Mutating a nanobody against an anticodon-binding domain

The target was an anticodon-binding domain-containing protein, of which the sequence here may cover a single domain. The site spanned helices, strands and loops, and mixed hydrophobic side chains with charges of both signs.

Target sequence: MDKKIAPIKIAVLPLVRNKPELVKKAKEVYQLLKPHFVCQYDELGSIGRRYRRQDEIATIFCLTVDFESLKQDDLTIRDRDTMKQERVKIKDLVKVLEKKLKE

Starting nanobody: EVQLLESGGGEVQPGGSLRLSCAASGFTISKVEMSWYRQAPGKQREWVSTILRDGDIYYAESVKGRFTISRDNAKNTLYLQMSSLRAEDTAVYYCATERLSSGSLSGDGGIYWGQGTLVTVKP

In silico complex, binder last:
Amino acid sequence: MDKKIAPIKIAVLPLVRNKPELVKKAKEVYQLLKPHFVCQYDELGSIGRRYRRQDEIATIFCLTVDFESLKQDDLTIRDRDTMKQERVKIKDLVKVLEKKLKE
Amino acid sequence: EVQLLESGGGEVQPGGSLRLSCAASGFTISKVEMSWYRQAPGKQREWVSTILRDGDIYYAESVKGRFTISRDNAKNTLYLQMSSLRAEDTAVYYCATERLSSGSLSGDGGIYWGQGTLVTVKP
Repeated sequence: MDKKIAPIKIAVLPLVRNKPELVKKAKEVYQLLKPHFVCQYDELGSIGRRYRRQDEIATIFCLTVDFESLKQDDLTIRDRDTMKQERVKIKDLVKVLEKKLKE
Repeated sequence: EVQLLESGGGEVQPGGSLRLSCAASGFTISKVEMSWYRQAPGKQREWVSTILRDGDIYYAESVKGRFTISRDNAKNTLYLQMSSLRAEDTAVYYCATERLSSGSLSGDGGIYWGQGTLVTVKP
């Protein structure tokens, strides 16, 4: 599916749901991104099941808040098309995602 | 090839102790986040503990103060020292490496799991 017509562009995920600090930070990232992108929040099941769920609806990027995020104020971006991930600082996130979605 | 091999499970009485080991190959454990998860009969797999690359450690609230995660980088081995064991700790315990950045993500989002080791706390 073309990036321009995907129903959900971005999903925000905590790595695990039984660590409240990760869930809180993931929800904060979701609120940061909501004004700029068509995004959703997903904490159900394992991280792999979340990725599969998002792939089924053609979500382009999965953003995962993990334990390193608590220290570095960053997260990982998983690209649907390449299946690769990279770390991006939350302060740069809107700018990085705007650029990735134009490409 | 990434491989994780858990060992050290068994039967114990309430209040007892066990030490779980996870021998890793195909990658260097000090370069990634390493975790323990567990799955009790009829329940979803739940996170137990994580050690970061820099050695910082996190625990699920249910095990804090009773379990200790550690690693031996020279042996490329992750450990979980369990004490004050309770019946609700009965589960298969899995060692996991958190999302290796150099590979394609597949299955469980690039998390590699060991086969698990069974811990049974007798009633």

All structures and binding effects described here were computed, and none was measured. Numbering runs sequentially along each chain and follows no antibody scheme.

In the starting model, the binder's framework Trp47 and its CDR2 residues Thr50, Leu52 and Tyr58 gathered around target Phe67, while binder Asp54 and Asp56 formed salt bridges with target Lys71. In CDR3, Arg99 paired with target Asp66, and Ile111 rested against target Ile47. Glu33 of CDR1 lay near target Asp66 and Glu68.

The mutation S104V, in CDR3, was predicted to strengthen binding. Serine had only grazed target Met83, whereas valine lay against target Lys84. A small hydrophobic group can suit the aliphatic stem of a lysine, though the new contact alone did not establish the cause of the gain. This mutant became the running best.

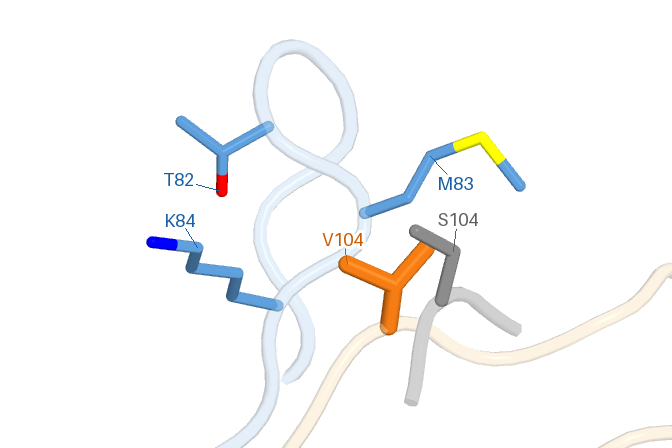
S104V near target Thr82, Met83 and Lys84, with the old side chain in gray, the new one in orange and target residues in blue. Dashes in these pictures mark polar contacts in a single prediction; the text goes by what most predictions agree on, which may be fewer bonds.

V104D, at the same position, left predicted affinity about the same. Aspartate only brushed target Met83 and Lys84, and binder Tyr58 lost contact with target Leu70. Since the packing against Lys84 could go at no evident cost, it was probably not the whole reason valine had outdone serine. Val104 stayed.

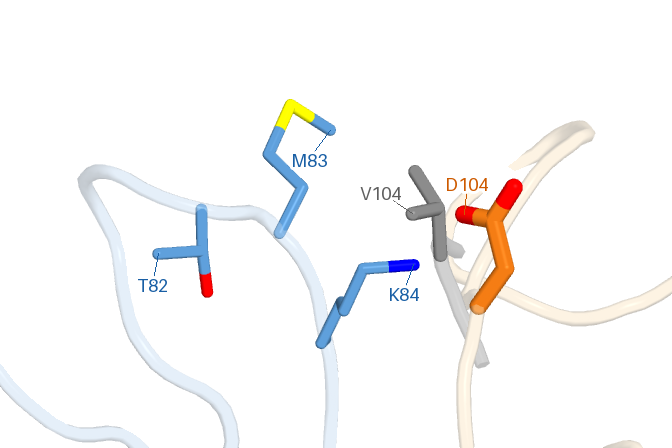
V104D beside target Thr82, Met83 and Lys84.

With L105V, also in CDR3, predicted binding was essentially unchanged. Valine kept leucine's contacts with target Tyr51, Arg78 and Gln85, along with the main-chain hydrogen bond to Met83. Its backbone gained a hydrogen bond to Arg78, while binder Val104 came away from target Lys84. The shorter side chain seemed adequate, but the running best kept leucine.

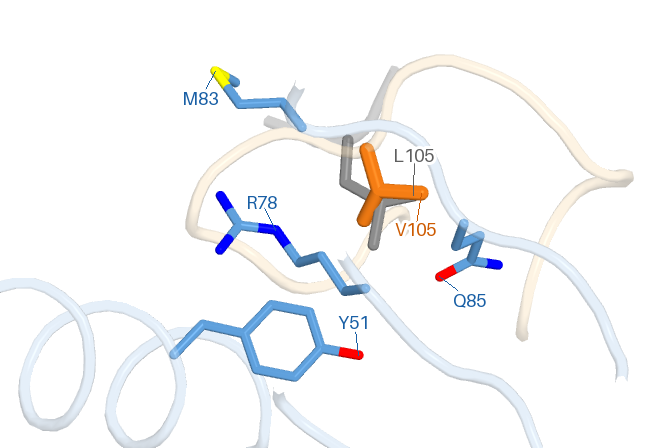
L105V among target Tyr51, Arg78, Met83 and Gln85.

L100Q made no appreciable difference to predicted affinity and was not kept. Both residues at this CDR3 position hydrogen-bonded to target Gln85 through their backbone, which may explain why swapping a hydrophobic side chain for a polar one mattered so little.

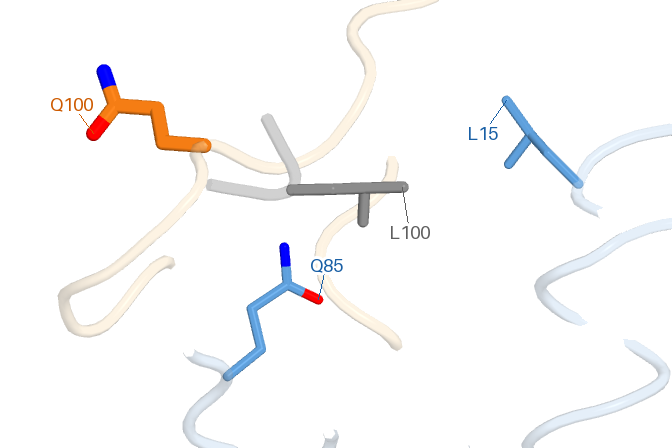
L100Q with target Leu15 and Gln85.

Y58V+S101N+G107D was predicted to weaken binding greatly. Binder Tyr58 had lain against target Lys19, Phe67 and Leu70, while Ser101 and Gly107 in CDR3 had only skimmed target Gln85 and Gly48, respectively. The mutant could not be placed reliably on the target. Loss of the aromatic ring was a plausible cause, but could not be separated from the other changes.

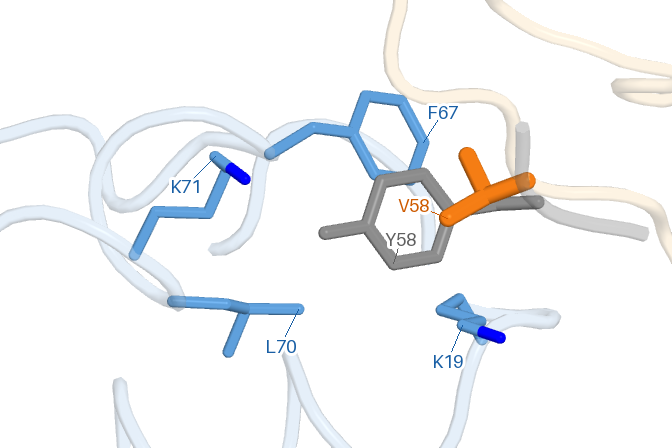
Y58V with target Lys19, Phe67, Leu70 and Lys71.

Predicted affinity decreased with L52I+L100Y+D108G. In the running best, Leu52 contacted target Lys71, the Leu100 backbone bonded to target Gln85, and Asp108 lay at the fringe of target Ile47, Gly48 and Arg52. No trustworthy arrangement emerged for the mutant, so the contacts did not explain the loss.

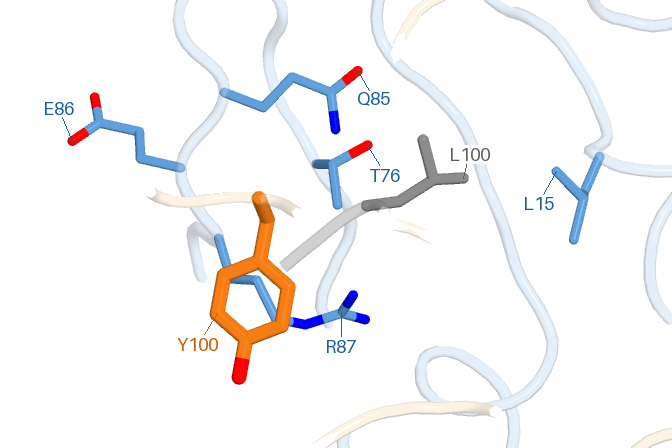
L100Y near target Leu15, Thr76, Gln85 and Arg87.

L100A+D108L+G109N, all in CDR3, was also predicted to weaken binding, and its binding mode was uncertain. Binder Gly109 had made glancing contact with target Ile47, Gly48 and Tyr51. Replacing a glycine can crowd a surface or restrict a loop, but any of the three mutations could have been responsible.

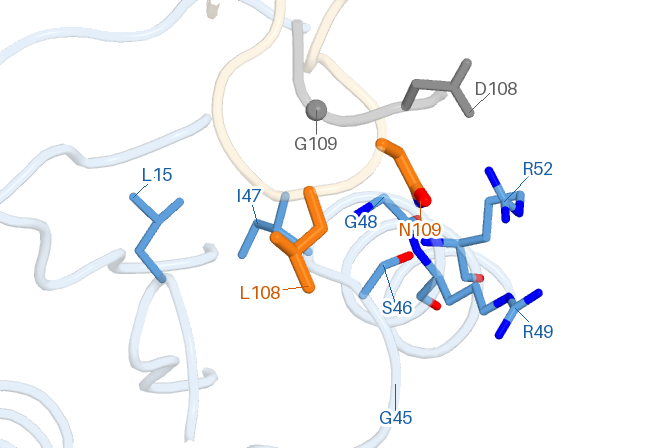
D108L+G109N laid onto the earlier design's pose, near target Ser46, Ile47, Gly48 and Arg52.

I111E produced a large increase in predicted affinity. Isoleucine had leaned on target Ile47; glutamate instead hydrogen-bonded to target Ser46 and the backbone of Gly48, and lay against that glycine. These residues sit at the start of a helix, where exposed backbone amides commonly welcome a carboxylate, and this probably accounted for the gain. The binder also shifted: its Arg99 gained contact with target Tyr51, while its Tyr37, Tyr58 and Val104 left target Val16, Leu70 and Lys84, respectively. The running best now carried S104V+I111E.

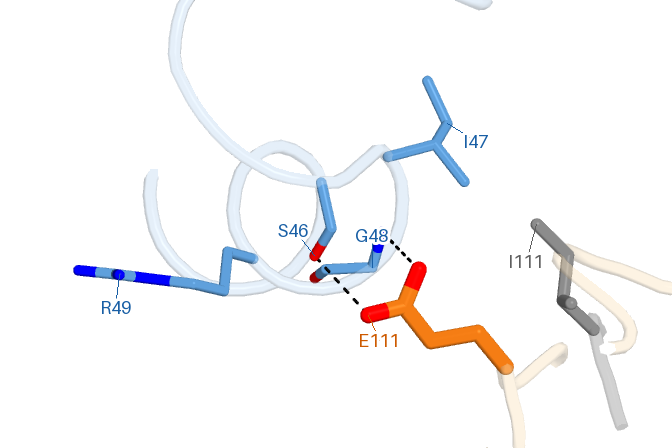
I111E beside target Ser46, Ile47, Gly48 and Arg49.

E33D+D54S+L105D was predicted to strengthen binding further. Binder Glu33 had sat close to the like charge of target Asp66, and the shorter aspartate made no persistent contact. Ser54 gave up the salt bridge to target Lys71, and binder position 105 only grazed target Lys84 before and after. Relief of repulsion may have outweighed the lost bridge, although no mutant isolated that effect. All three mutations joined the running best.

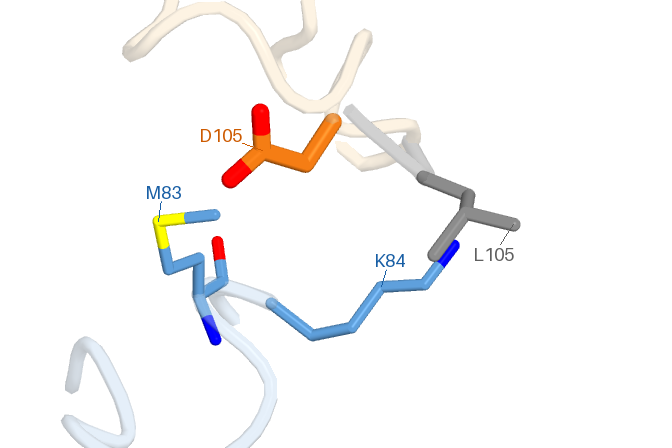
L105D near target Met83 and Lys84.

With L52R, predicted affinity decreased sharply. Leucine, in CDR2, had by now been resting on target Phe67, and the arginine mutant yielded no dependable model of the complex. A long, charged side chain was presumably hard to accommodate in the hydrophobic cluster around that ring.

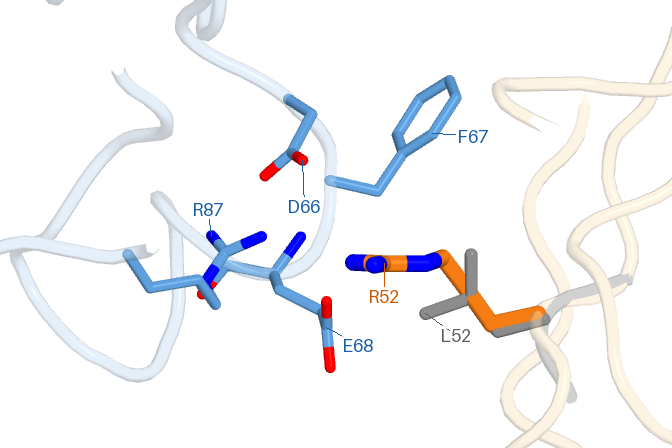
L52R laid onto the earlier design's pose, with target Asp66, Phe67, Glu68 and Arg87.

Y58F had little effect on predicted binding. Phenylalanine met target Phe67 just as tyrosine had, suggesting that the ring supplied the contact and the hydroxyl was dispensable. The running best retained Tyr58.

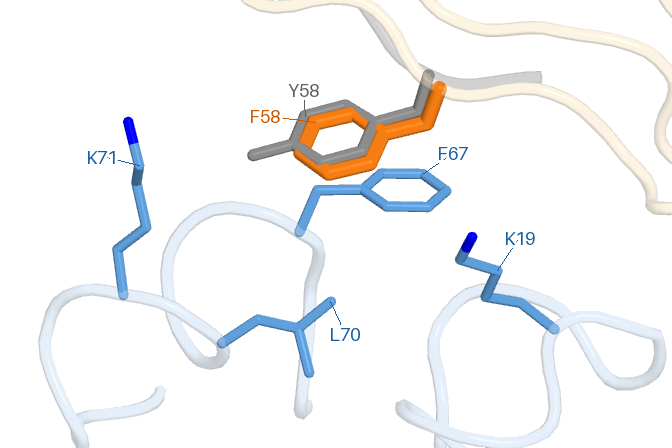
Y58F beside target Lys19, Phe67, Leu70 and Lys71.

L52Y was predicted to weaken binding substantially. Tyrosine kept the contact with target Phe67 and also reached Glu68, and binder Tyr58 gained a hydrogen bond to target Lys71. Binder Thr50, however, lost its hold on Phe67. The bulkier residue seemed to disturb the fit around the ring in a way the added contacts could not repay.

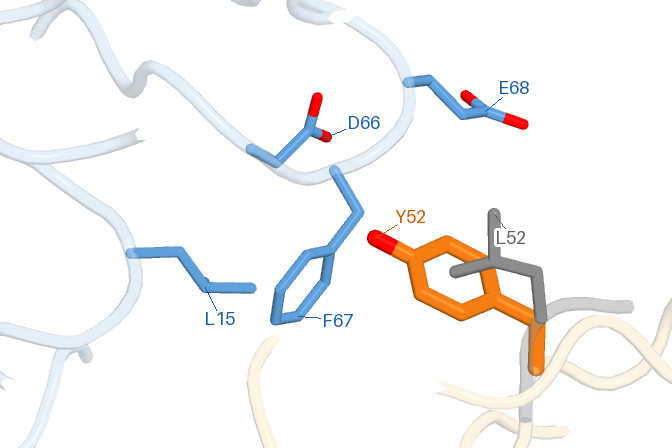
L52Y with target Leu15, Asp66, Phe67 and Glu68.

The CDR2 charge reversal D56K caused a large decrease in predicted affinity. A salt bridge to target Lys71 gave way to a close approach of positive charges, the likeliest source of the loss. Elsewhere, binder Arg99 gained a hydrogen bond to target Tyr51, and binder Glu111 took over from Glu98 against target Ile47.

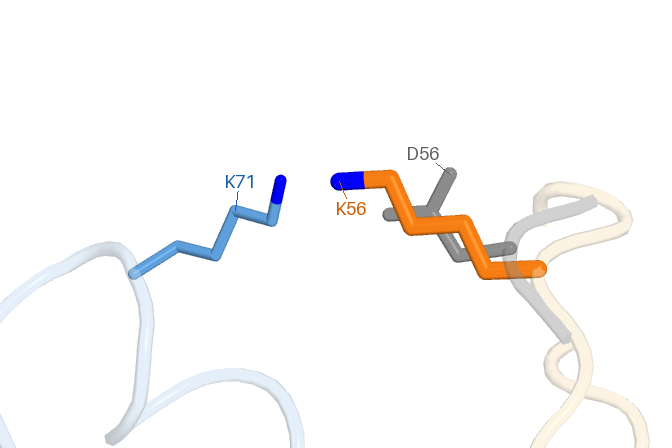
D56K and target Lys71.

For L52I+Y58L+Y59A, all in CDR2, predicted binding was far weaker. Ile52 and Leu58 still touched target Phe67 and added Glu68 and Lys71, respectively, while Ala59 lost tyrosine's faint contact with target Lys19. The binder moved, and its Trp47 lost the packing against target Val16 and Asn18 and the backbone hydrogen bond to Asn18. Binder Glu98 reached target Leu15, and binder Arg53 paired with target Glu68 but approached the like charge of Arg87. Loosening the framework's grip may have been costly, though no single mutation could be blamed.

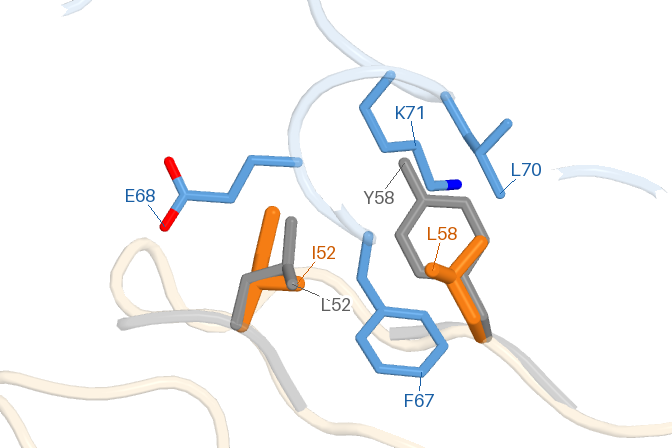
Y58L+L52I with the old binder laid onto the new pose, near target Phe67, Glu68, Leu70 and Lys71.

Y58F+E98D+R99S greatly decreased predicted affinity and left the binder without a reliable placement. In the running best, Glu98 lay against target Ile47. Arg99 contacted target Tyr51 and Thr64, paired with Asp66 and hydrogen-bonded to Thr76 and Gln85, despite the nearby positive charge of target Arg87. Because Y58F alone had been neutral, suspicion fell on the CDR3 changes, especially a serine too short to span arginine's partners.

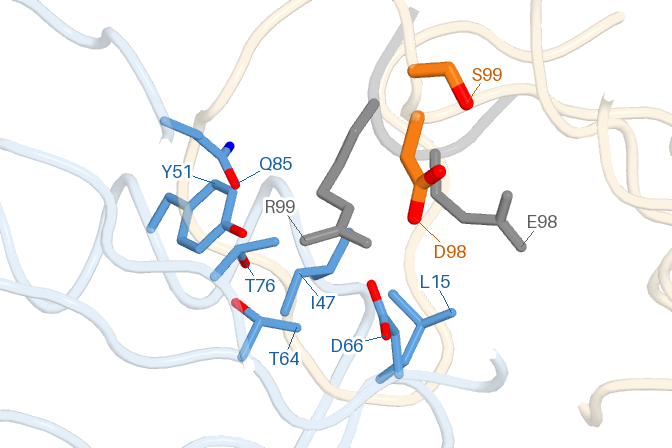
R99S+E98D laid onto the earlier design's pose, among target Ile47, Tyr51, Thr64, Asp66, Thr76 and Gln85.

L52W+D56W+E111L was predicted to weaken binding severely, again with no credible geometry for the complex. It put a bulky ring where leucine had met target Phe67, and removed the carboxylates that had engaged target Lys71 and the Ser46 and Gly48 site. Each change could have hurt, and their shares remained unknown.

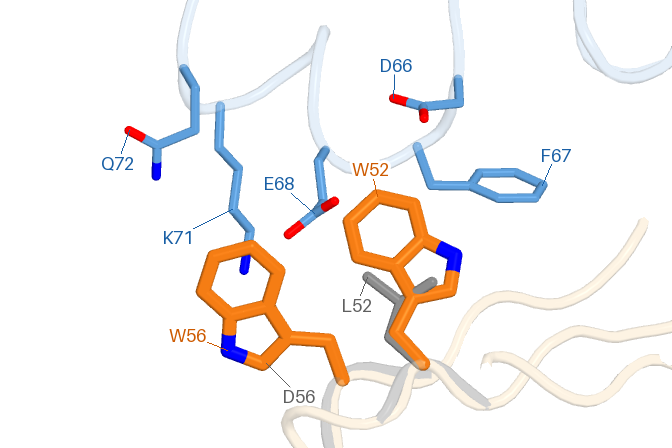
L52W+D56W laid onto the earlier design's pose, near target Asp66, Phe67, Glu68 and Lys71.

Predicted affinity fell steeply with Y58N+R99N+E111R. Asn58 still touched target Phe67, but Asn99 kept only the hydrogen bond to target Gln85, and Arg111 lay against target Ile47 without bonding to Ser46 or Gly48. The binder shifted, its Arg53 pairing with target Glu68 and its Glu98 leaving Ile47. The loss probably reflected damage to both polar anchors of CDR3, though this mutant could not apportion it.

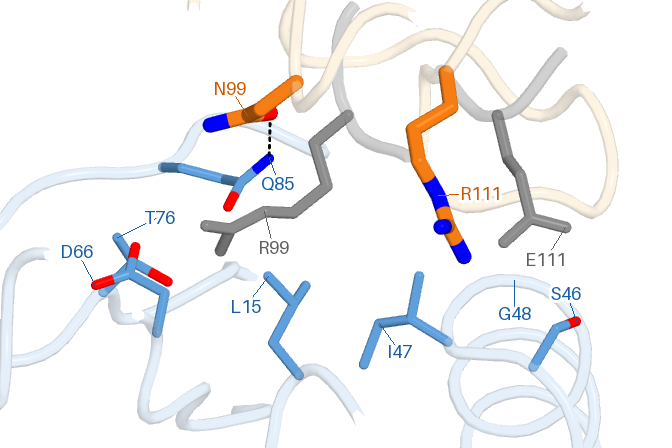
R99N+E111R with target Ser46, Ile47, Gly48, Asp66, Thr76 and Gln85.

E111R on its own was predicted to weaken binding greatly. Arginine again traded the hydrogen bonds to target Ser46 and Gly48 for contact with Ile47. As the binder moved, its Glu98 and Arg99 left target Ile47 and Tyr51, and its Arg53 paired with target Glu68. This change alone was thus enough for a large loss, consistent with a helix end that prefers negative charge.

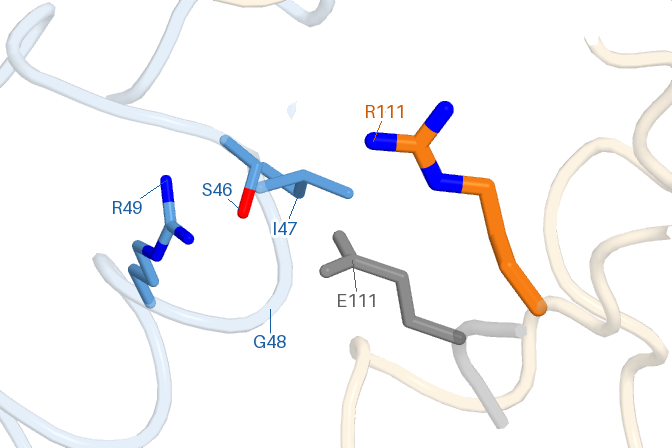
E111R beside target Ser46, Ile47, Gly48 and Arg49.

E111K likewise brought a large decrease in predicted affinity. Lysine lost glutamate's hydrogen bonds and scarcely reached target Ile47. The binder shifted, again drawing its Glu98 and Arg99 off target Ile47 and Tyr51, although its Leu100 backbone gained a hydrogen bond to target Gln85. Neither lysine nor arginine can accept a hydrogen bond with its charged side chain, which probably contributed to their shared outcome.

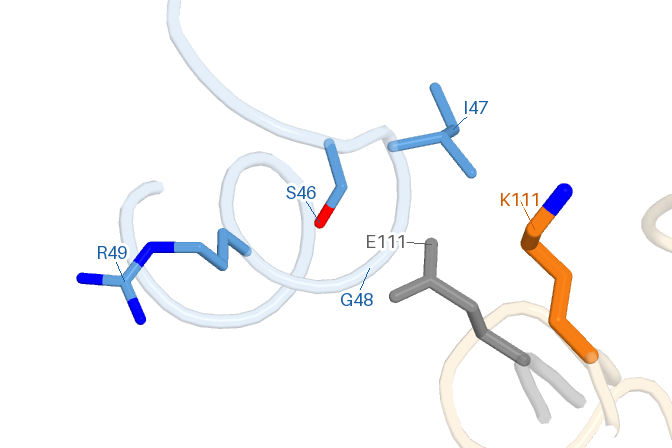
E111K near target Ser46, Ile47, Gly48 and Arg49.

The best design overall carried E33D+D54S+S104V+L105D+I111E. It was predicted to bind far more strongly than the starting nanobody, and its interface was modelled with confidence.

Final nanobody: EVQLLESGGGEVQPGGSLRLSCAASGFTISKVDMSWYRQAPGKQREWVSTILRSGDIYYAESVKGRFTISRDNAKNTLYLQMSSLRAEDTAVYYCATERLSSGVDSGDGGEYWGQGTLVTVKP

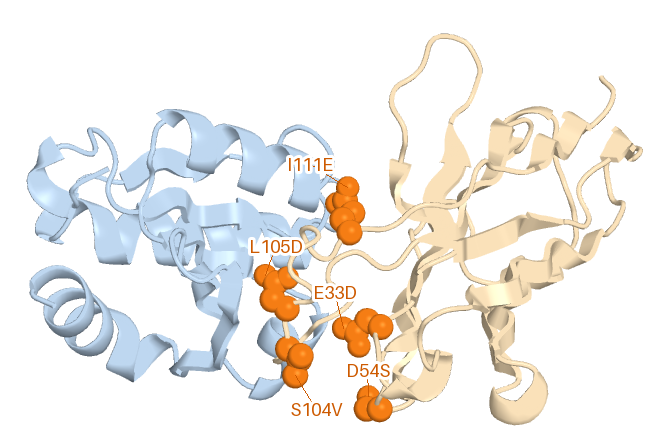
The whole final complex, with the target in pale blue, the binder in pale orange and side chains that differ from the start as orange spheres.

Against this target, the predictions favored a hydrophobic cluster supported by well-placed charges. Binder Trp47, Thr50, Leu52 and Tyr58 surrounded target Phe67, while framework Tyr37, Gln44 and Trp47 held the target loop from Val16 to Lys19. Leucine was preferred at binder position 52, and either tyrosine or phenylalanine served at 58. The clearest gain came from glutamate at 111, facing target Ser46 and Gly48. The models also favored aspartate at 56 opposite target Lys71, and arginine at 99 reaching target Asp66, Thr76 and Gln85, although Arg99 was changed only in combinations. Binder positions 100, 104 and 105 tolerated some variety. The predictions argued against arginine or a large aromatic at 52, positive charge at 56 or 111 and, more tentatively, a nonaromatic residue at 58, a short one at 99 or a long acidic side chain at 33 near target Asp66.